Fitting a minibinder to ParE

How can a small helical protein hold a surface that is both greasy and charged? The site on ParE, a plasmid stabilization system protein from Candidatus Kentron sp. DK, mixes leucines and aromatic rings with lysines, arginines and glutamates. A binder has to cover the nonpolar parts without stranding charges away from water. All structures and outcomes here are computed, not measured.

Target sequence: MMAKLYFTERYKRDLLRIYKTSLRDFGYGTAQKTMRQIRAVEARLREDELIGKTDPEHHSHRFSFVSIRNSQKLFFEKDGDVIYMVTAGHDHRNWKVLLKGLERYTDEQISKSKR

Starting binder, 76 residues: MFEELKKMNLKEAKKSLKDLQDGLKLLEEFFKEASKDQGSSKEFVKDYKEFKKLIKKFIKFAKKLIKERKASGEKD

Modelled complex:
């Protein structure tokens, strides 16, 4: 049984930003490849082919992630049959601070999705 | 981005056009999926539409450039 992906507003804006910056900084081929790779990870998460990892020391006790080689991290949380895609961004960000700030936001998004 | 296209030879311009078209399709598919069972904010929709319009301008420019270079006899 395939999982349902719920795309938070933050995640949608992050994906658009990632595409825009990749196009600006690295060109058309890299931007398309990056988007293809992200969409492939989402598909594998939906099909339960990827479990993801947690890194309490550098990221969060709460949010799981998948790394795209030398590029982006995608952060998410499973709640029942739904996978909430919370945020995405470059490997070398201060993820511990950013993810802590997204806990309440994620609670709100989960609550909103169940109404 | 227009300036990068102007510097490309015919082969590079064709590849860039394909990459832009593929990227636009992926972006449109994502937007449809993300909007299917949930709404998107007005701010995101506006930003998405503006970016999509920009990508379409790049595609149109790339097509025009390719046509002009083929007319001048440039090869891949």
């Amino acid at each position: 049984m395939m999982a349902k992906l719920y795309f938070t507003e933050r995640y949608k804006r992050d994906l658009l930003r990632i595409y825009k910056t990749s196009l600006r900084d690295f060109g058309y081929g890299t931007a398309q490849k990056t988007m293809r790779q992200i969409r492939a990870v989402e598909a594998r998460l939906r099909e339960d082919e990827l479990i993801g990892k947690t890194d309490p020391e550098h990221h969060s006790h709460r949010f799981s992630f998948v790394s795209i080689r030398n590029s982006q991290k995608l952060f998410f949380e499973k709640d029942g049959d739904v996978i909430y895609m919370v945020t995405a961004g470059h490997d070398h960000r201060n993820w511990k601070v950013l993810l802590k700030g997204l806990e309440r936001y994620t609670d709100e998004q989960i609550s909103k999705s169940k109404r | 981005m227009f300036e990068e296209l102007k510097k490309m030879n015919l082969k590079e311009a064709k590849k860039s056009l394909k990459d832009l078209q593929d990227g636009l399709k992926l972006l449109e598919e994502f937007f449809k999926e993300a909007s299917k069972d949930q709404g998107s904010s007005k701010e995101f929709v506006k930003d998405y539409k503006e970016f999509k319009k920009l990508i379409k301008k790049f595609i149109k420019f790339a097509k025009k450039l390719i046509k002009e270079r083929k007319a001048s006899g440039e090869k891949d």

Each mutant is built on and compared with the reference, the best design so far.

Q: What does serine 40 to aspartate do in the binder's loop between helices 2 and 3?

A: It is predicted to destabilize the complex. A hydrogen bond to target Lys12 becomes a salt bridge, but the new carboxylate also lies near target Glu9. Repulsion probably outweighs the gain.

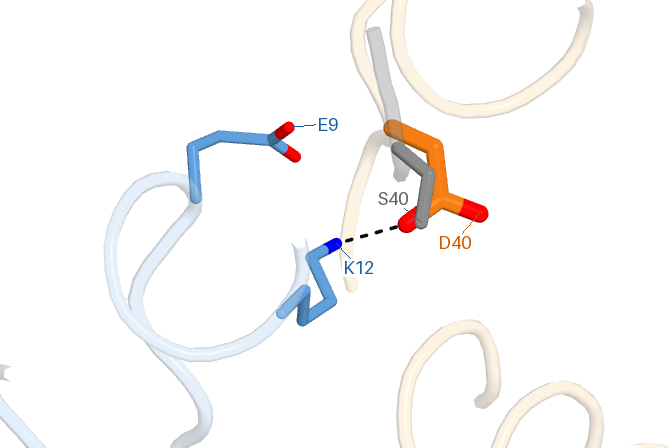
Serine 40 to aspartate beside target Glu9 and Lys12, with the old side chain gray, the new one orange and target residues blue. In every panel, a dashed line is a polar contact in that particular model; the text counts only contacts that most of the models share.

Q: What about phenylalanine 30 to alanine, in binder helix 2?

A: Predicted affinity decreases sharply, and no reliable complex emerges. The ring lies against target Phe7, Tyr11, Lys12, Leu15 and Arg39, a space that a methyl group presumably cannot fill.

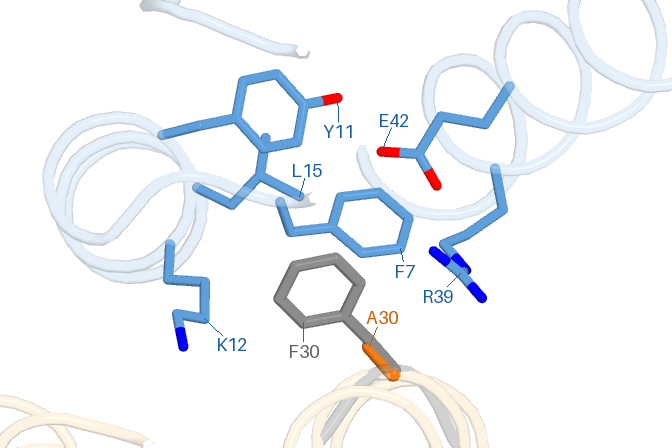
Phenylalanine 30 to alanine, overlaid on the reference pose near target Phe7, Tyr11, Lys12, Leu15 and Arg39.

Q: Suppose binder helices 2 and 3 take aspartate 22 to arginine, phenylalanine 44 to aspartate and phenylalanine 51 to tyrosine?

A: The mutant scores far below the reference, with its placement uncertain. Binder Asp22 normally pairs with target Arg36, and both rings cover target Leu16. Reversing one charge and putting another on a greasy patch could each hurt, but their effects cannot be separated.

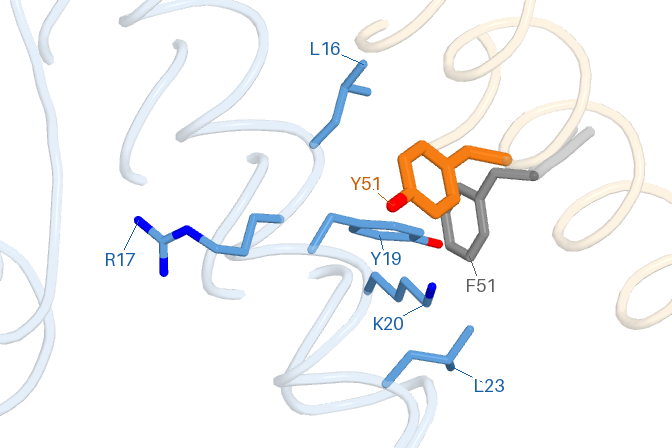
Phenylalanine 51 to tyrosine among target Leu16, Tyr19, Lys20 and Leu23.

Q: How does glutamine 38 to arginine fare in the binder loop?

A: The modelled interaction gets weaker. Glutamine rests on target Tyr6 and hydrogen-bonds to the backbone of target Phe7. Arginine reaches the backbone of target Lys112 instead, apparently a poor exchange for that hold on the strand.

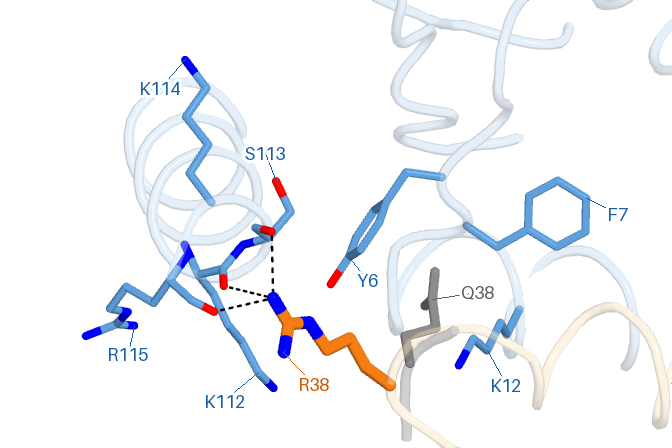
Glutamine 38 to arginine with target Tyr6, Phe7 and Lys112.

Q: What follows from aspartate 19 to serine, leucine 27 to proline and phenylalanine 30 to tyrosine, all in binder helix 2?

A: Predicted affinity is about unchanged, so none is kept. Serine loses target Gly29, while proline, usually awkward in a helix, still touches target Tyr19. The new tyrosine keeps target Leu15 and Arg39 and hydrogen-bonds to target Glu42. Gains and losses may cancel.

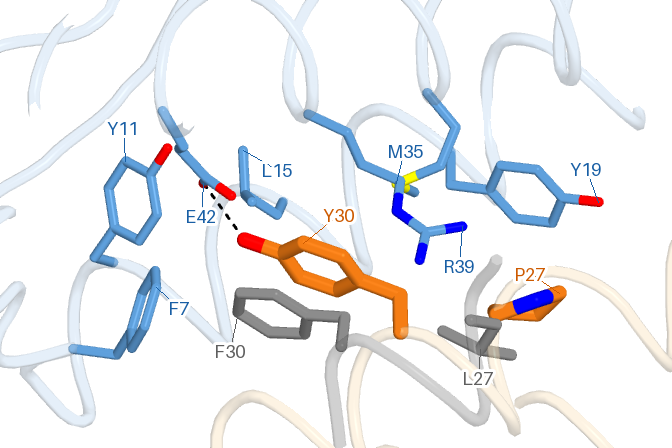
Phenylalanine 30 to tyrosine and leucine 27 to proline near target Leu15, Tyr19, Arg39 and Glu42.

Q: And aspartate 19 to tyrosine, alone in that helix?

A: This is predicted to stabilize the complex, and the mutant becomes the reference. The hydrogen bond to the backbone of target Gly29 goes, but the ring spans target Tyr28, Gly29 and Gln32. Broader packing may help, as may removing a charge.

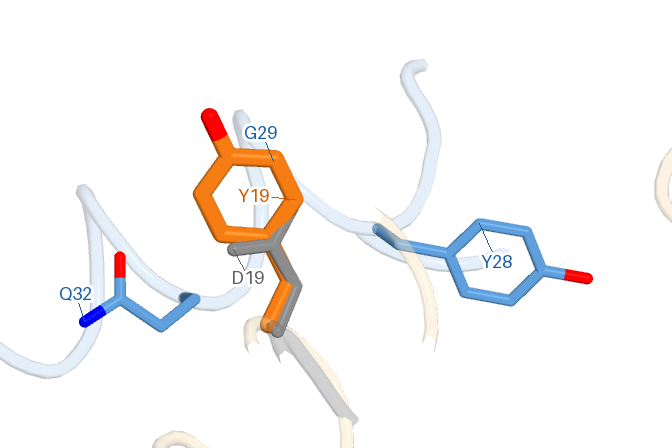
Aspartate 19 to tyrosine beside target Tyr28, Gly29 and Gln32.

Q: What if the binder combines phenylalanine 30 to leucine, glutamine 38 to valine and, in helix 3, tyrosine 48 to asparagine?

A: Predicted affinity decreases steeply, with no trustworthy pose. Leucine offers less surface than the ring, and valine's side chain cannot hydrogen-bond to target Phe7. Binder Tyr48 only grazes target Leu16 but might support the fold. No single substitution can be blamed.

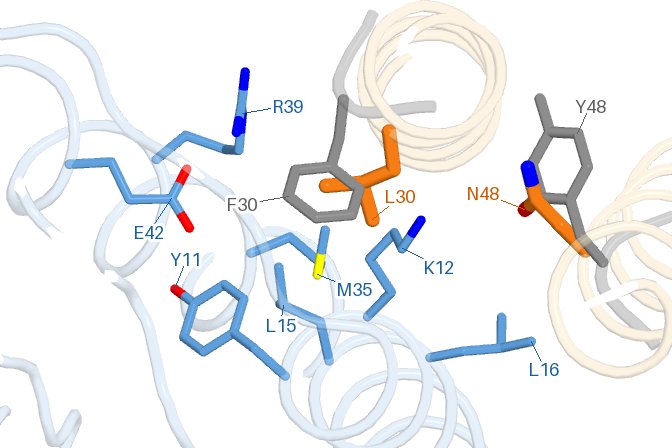
Phenylalanine 30 to leucine and tyrosine 48 to asparagine, overlaid on the reference pose near target Lys12, Leu15, Leu16 and Arg39.

Q: What does tyrosine 19 to phenylalanine do to the binder?

A: The modelled interaction gets much weaker. The ring now only brushes target Tyr28 and Gln32, and binder Met1 loses its backbone hydrogen bond to target Tyr28. Without its hydroxyl the ring seems to sit differently, though the contacts leave the size of the drop unexplained.

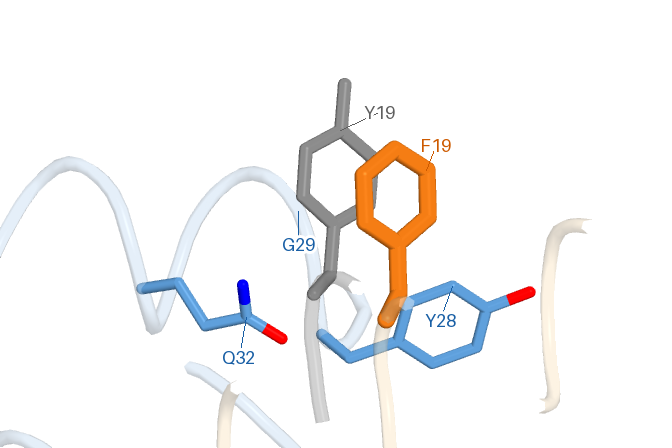
Tyrosine 19 to phenylalanine beside target Tyr28, Gly29 and Gln32.

Q: How about phenylalanine 51 to glutamine, in binder helix 3?

A: It scores far below the reference. Glutamine keeps target Tyr19 and Lys20 but lets go of target Leu16 and Leu23. A polar amide is probably poor cover for this hydrophobic stretch.

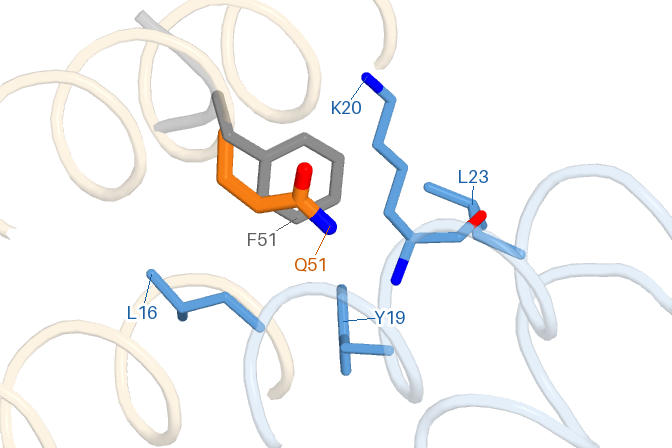
Phenylalanine 51 to glutamine among target Leu16, Tyr19, Lys20 and Leu23.

Q: What happens with leucine 5 to alanine, in binder helix 1?

A: Predicted affinity decreases. Alanine hardly reaches target Tyr28, on which leucine rests, and binder Met8 loses that ring too. The leucine likely helps hold a nonpolar cluster around it.

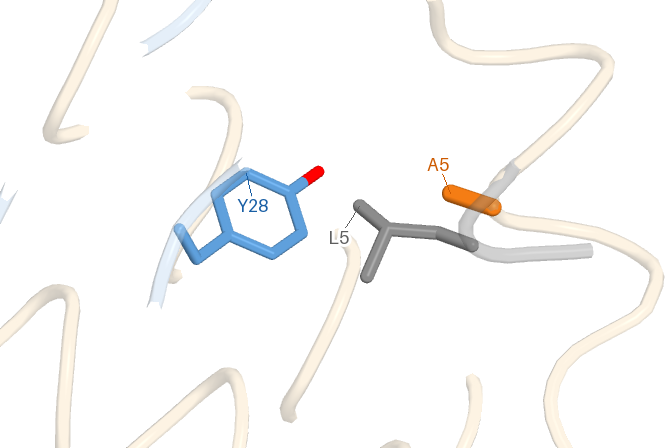
Leucine 5 to alanine beside target Tyr28.

Q: What comes of glutamate 33 to aspartate, in binder helix 2?

A: The modelled interaction gets stronger, and the substitution is carried forward. Both acids touch target Phe7 and form salt bridges with target Arg39 and Arg46, and aspartate even sits near the like charge of target Glu42. The contacts do not explain the gain, though a shorter chain may lose less freedom on binding.

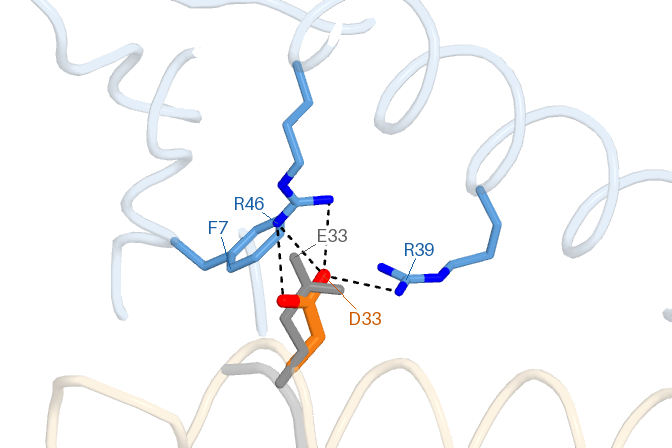
Glutamate 33 to aspartate with target Phe7, Arg39 and Arg46.

Q: And aspartate 47 to glutamate, in binder helix 3?

A: It scores level with the reference and is set aside. The acid leaves target Leu16 and moves its salt bridge from target Lys20 to Arg13, seemingly an even trade.

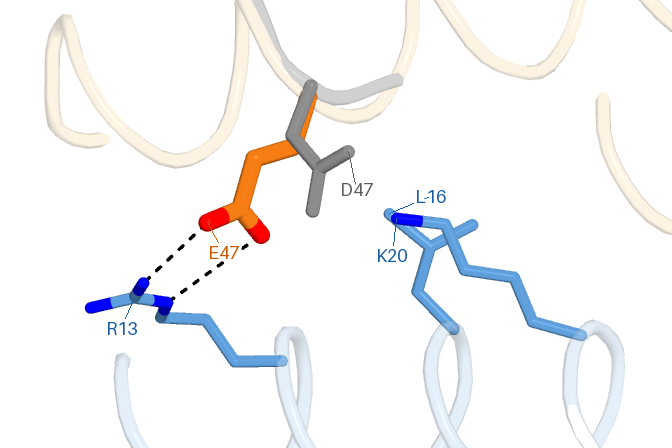
Aspartate 47 to glutamate near target Arg13, Leu16 and Lys20.

Q: Suppose aspartate 47 to glutamate is joined by phenylalanine 51 to leucine and, in binder helix 1, glutamate 4 to arginine?

A: Predicted affinity barely moves, and the reference stays. Glutamate again pairs with target Arg13, and leucine keeps the ring's partners except target Leu23. Arginine hydrogen-bonds to the backbone of target Arg24 and meets target Tyr28, but binder Met1 loses target Leu23 and Tyr28, perhaps offsetting this.

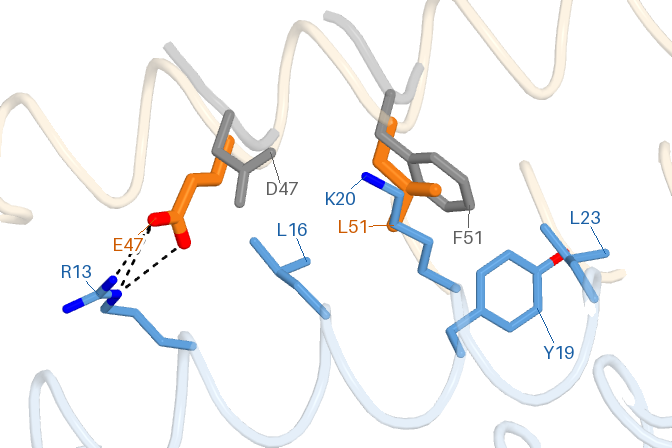
Phenylalanine 51 to leucine and aspartate 47 to glutamate along target Arg13, Leu16, Tyr19, Lys20 and Leu23.

Q: What does aspartate 33 to histidine do in binder helix 2?

A: It is predicted to destabilize the complex severely. Salt bridges to target Arg39 and Arg46 give way to a hydrogen bond with Arg39 alone. These arginines appear to need a negative partner, which histidine cannot supply.

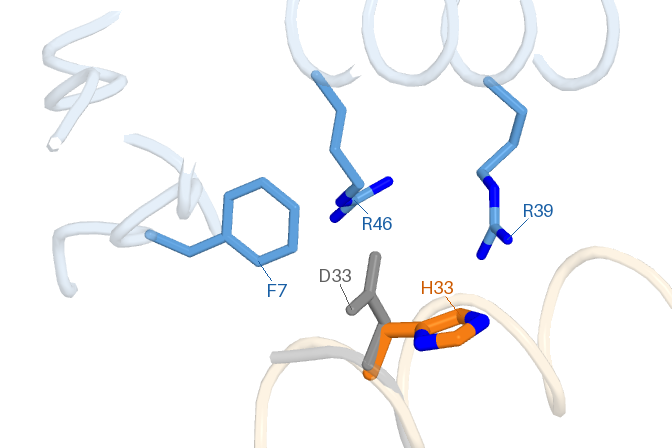
Aspartate 33 to histidine with target Phe7, Arg39 and Arg46.

Q: What if binder helix 3 takes aspartate 47 to glutamate, phenylalanine 51 to leucine and phenylalanine 58 to leucine?

A: The mutant scores above the reference and replaces it. Binder Glu47 pairs with target Arg13, binder Leu51 covers target Leu16, Tyr19 and Lys20, and binder Ile55 now reaches target Tyr19 and Leu23. Binder Leu58 only skims target Tyr28. The helix may settle better, but neither leucine is tested alone, so the credit belongs to the set.

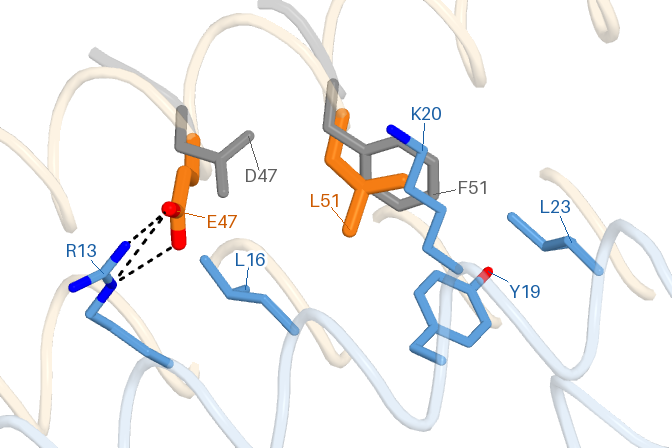
Phenylalanine 51 to leucine and aspartate 47 to glutamate with target Arg13, Leu16, Tyr19, Lys20 and Leu23.

Q: How does the binder respond to tyrosine 19 to alanine?

A: The modelled interaction is about as strong, so tyrosine stays. Alanine retains target Tyr28 but loses target Gly29 and Gln32. In this background, neither ring nor hydroxyl seems essential, and the contacts do not reveal why phenylalanine fares so badly in the earlier one.

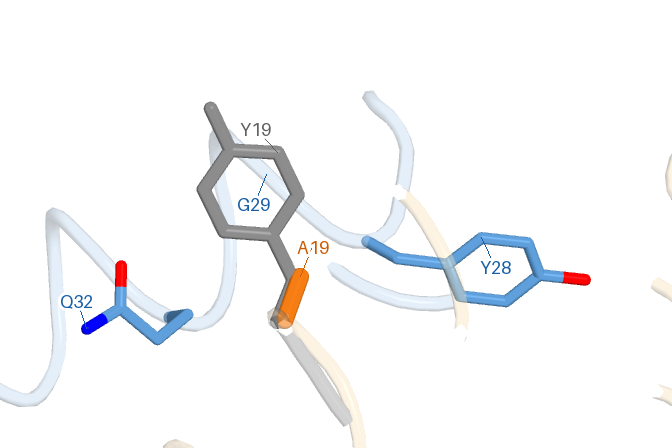
Tyrosine 19 to alanine beside target Tyr28, Gly29 and Gln32.

Q: And aspartate 22 to glutamate, in binder helix 2?

A: Predicted affinity holds steady, and the substitution is not kept. Both acids touch target Gln32. Glutamate adds a hydrogen bond to it, perhaps worth little where water competes.

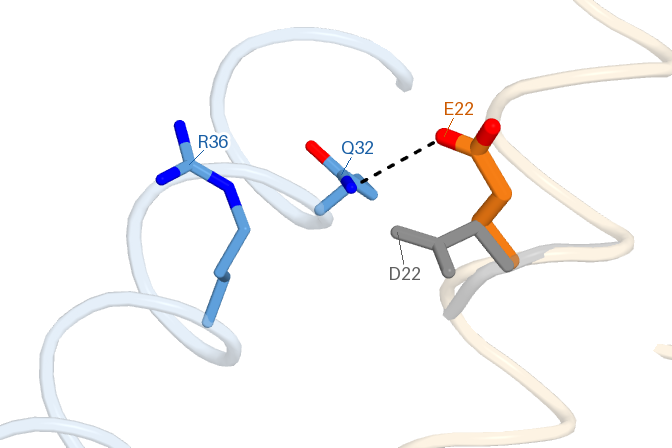
Aspartate 22 to glutamate near target Gln32 and Arg36.

The best design carries Tyr19, Asp33, Glu47, Leu51 and Leu58. It scores far above the start, and its interface is predicted with confidence.

Final binder: MFEELKKMNLKEAKKSLKYLQDGLKLLEEFFKDASKDQGSSKEFVKEYKELKKLIKKLIKFAKKLIKERKASGEKD

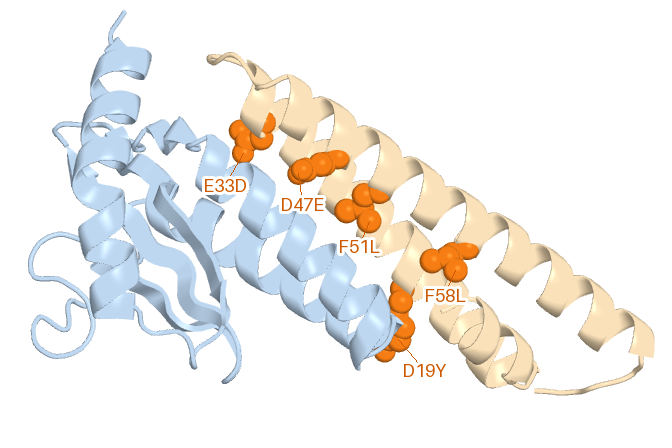
The final complex, with the target pale blue, the binder pale orange and side chains that differ from the start as orange spheres.

The predictions favor an aromatic ring at binder position 30, against target Leu15 and Arg39, and an acid at binder 33, preferably aspartate, for target Arg39 and Arg46. They favor hydrophobic side chains at binder 5, beside target Tyr28, and at binder 51, over target Leu16. Binder Phe44 also covers that leucine, though it is never varied alone. In the binder loop, Gln38 and Ser40 supply neutral hydrogen bonds worth keeping.

Binder positions 22 and 47 accept either acid, while the preference at binder 19 seems to depend on its surroundings. The predictions argue against shrinking the binder's side chains at 5 or 30, and against phenylalanine at 19, histidine at 33, arginine at 38, aspartate at 40 or glutamine at 51.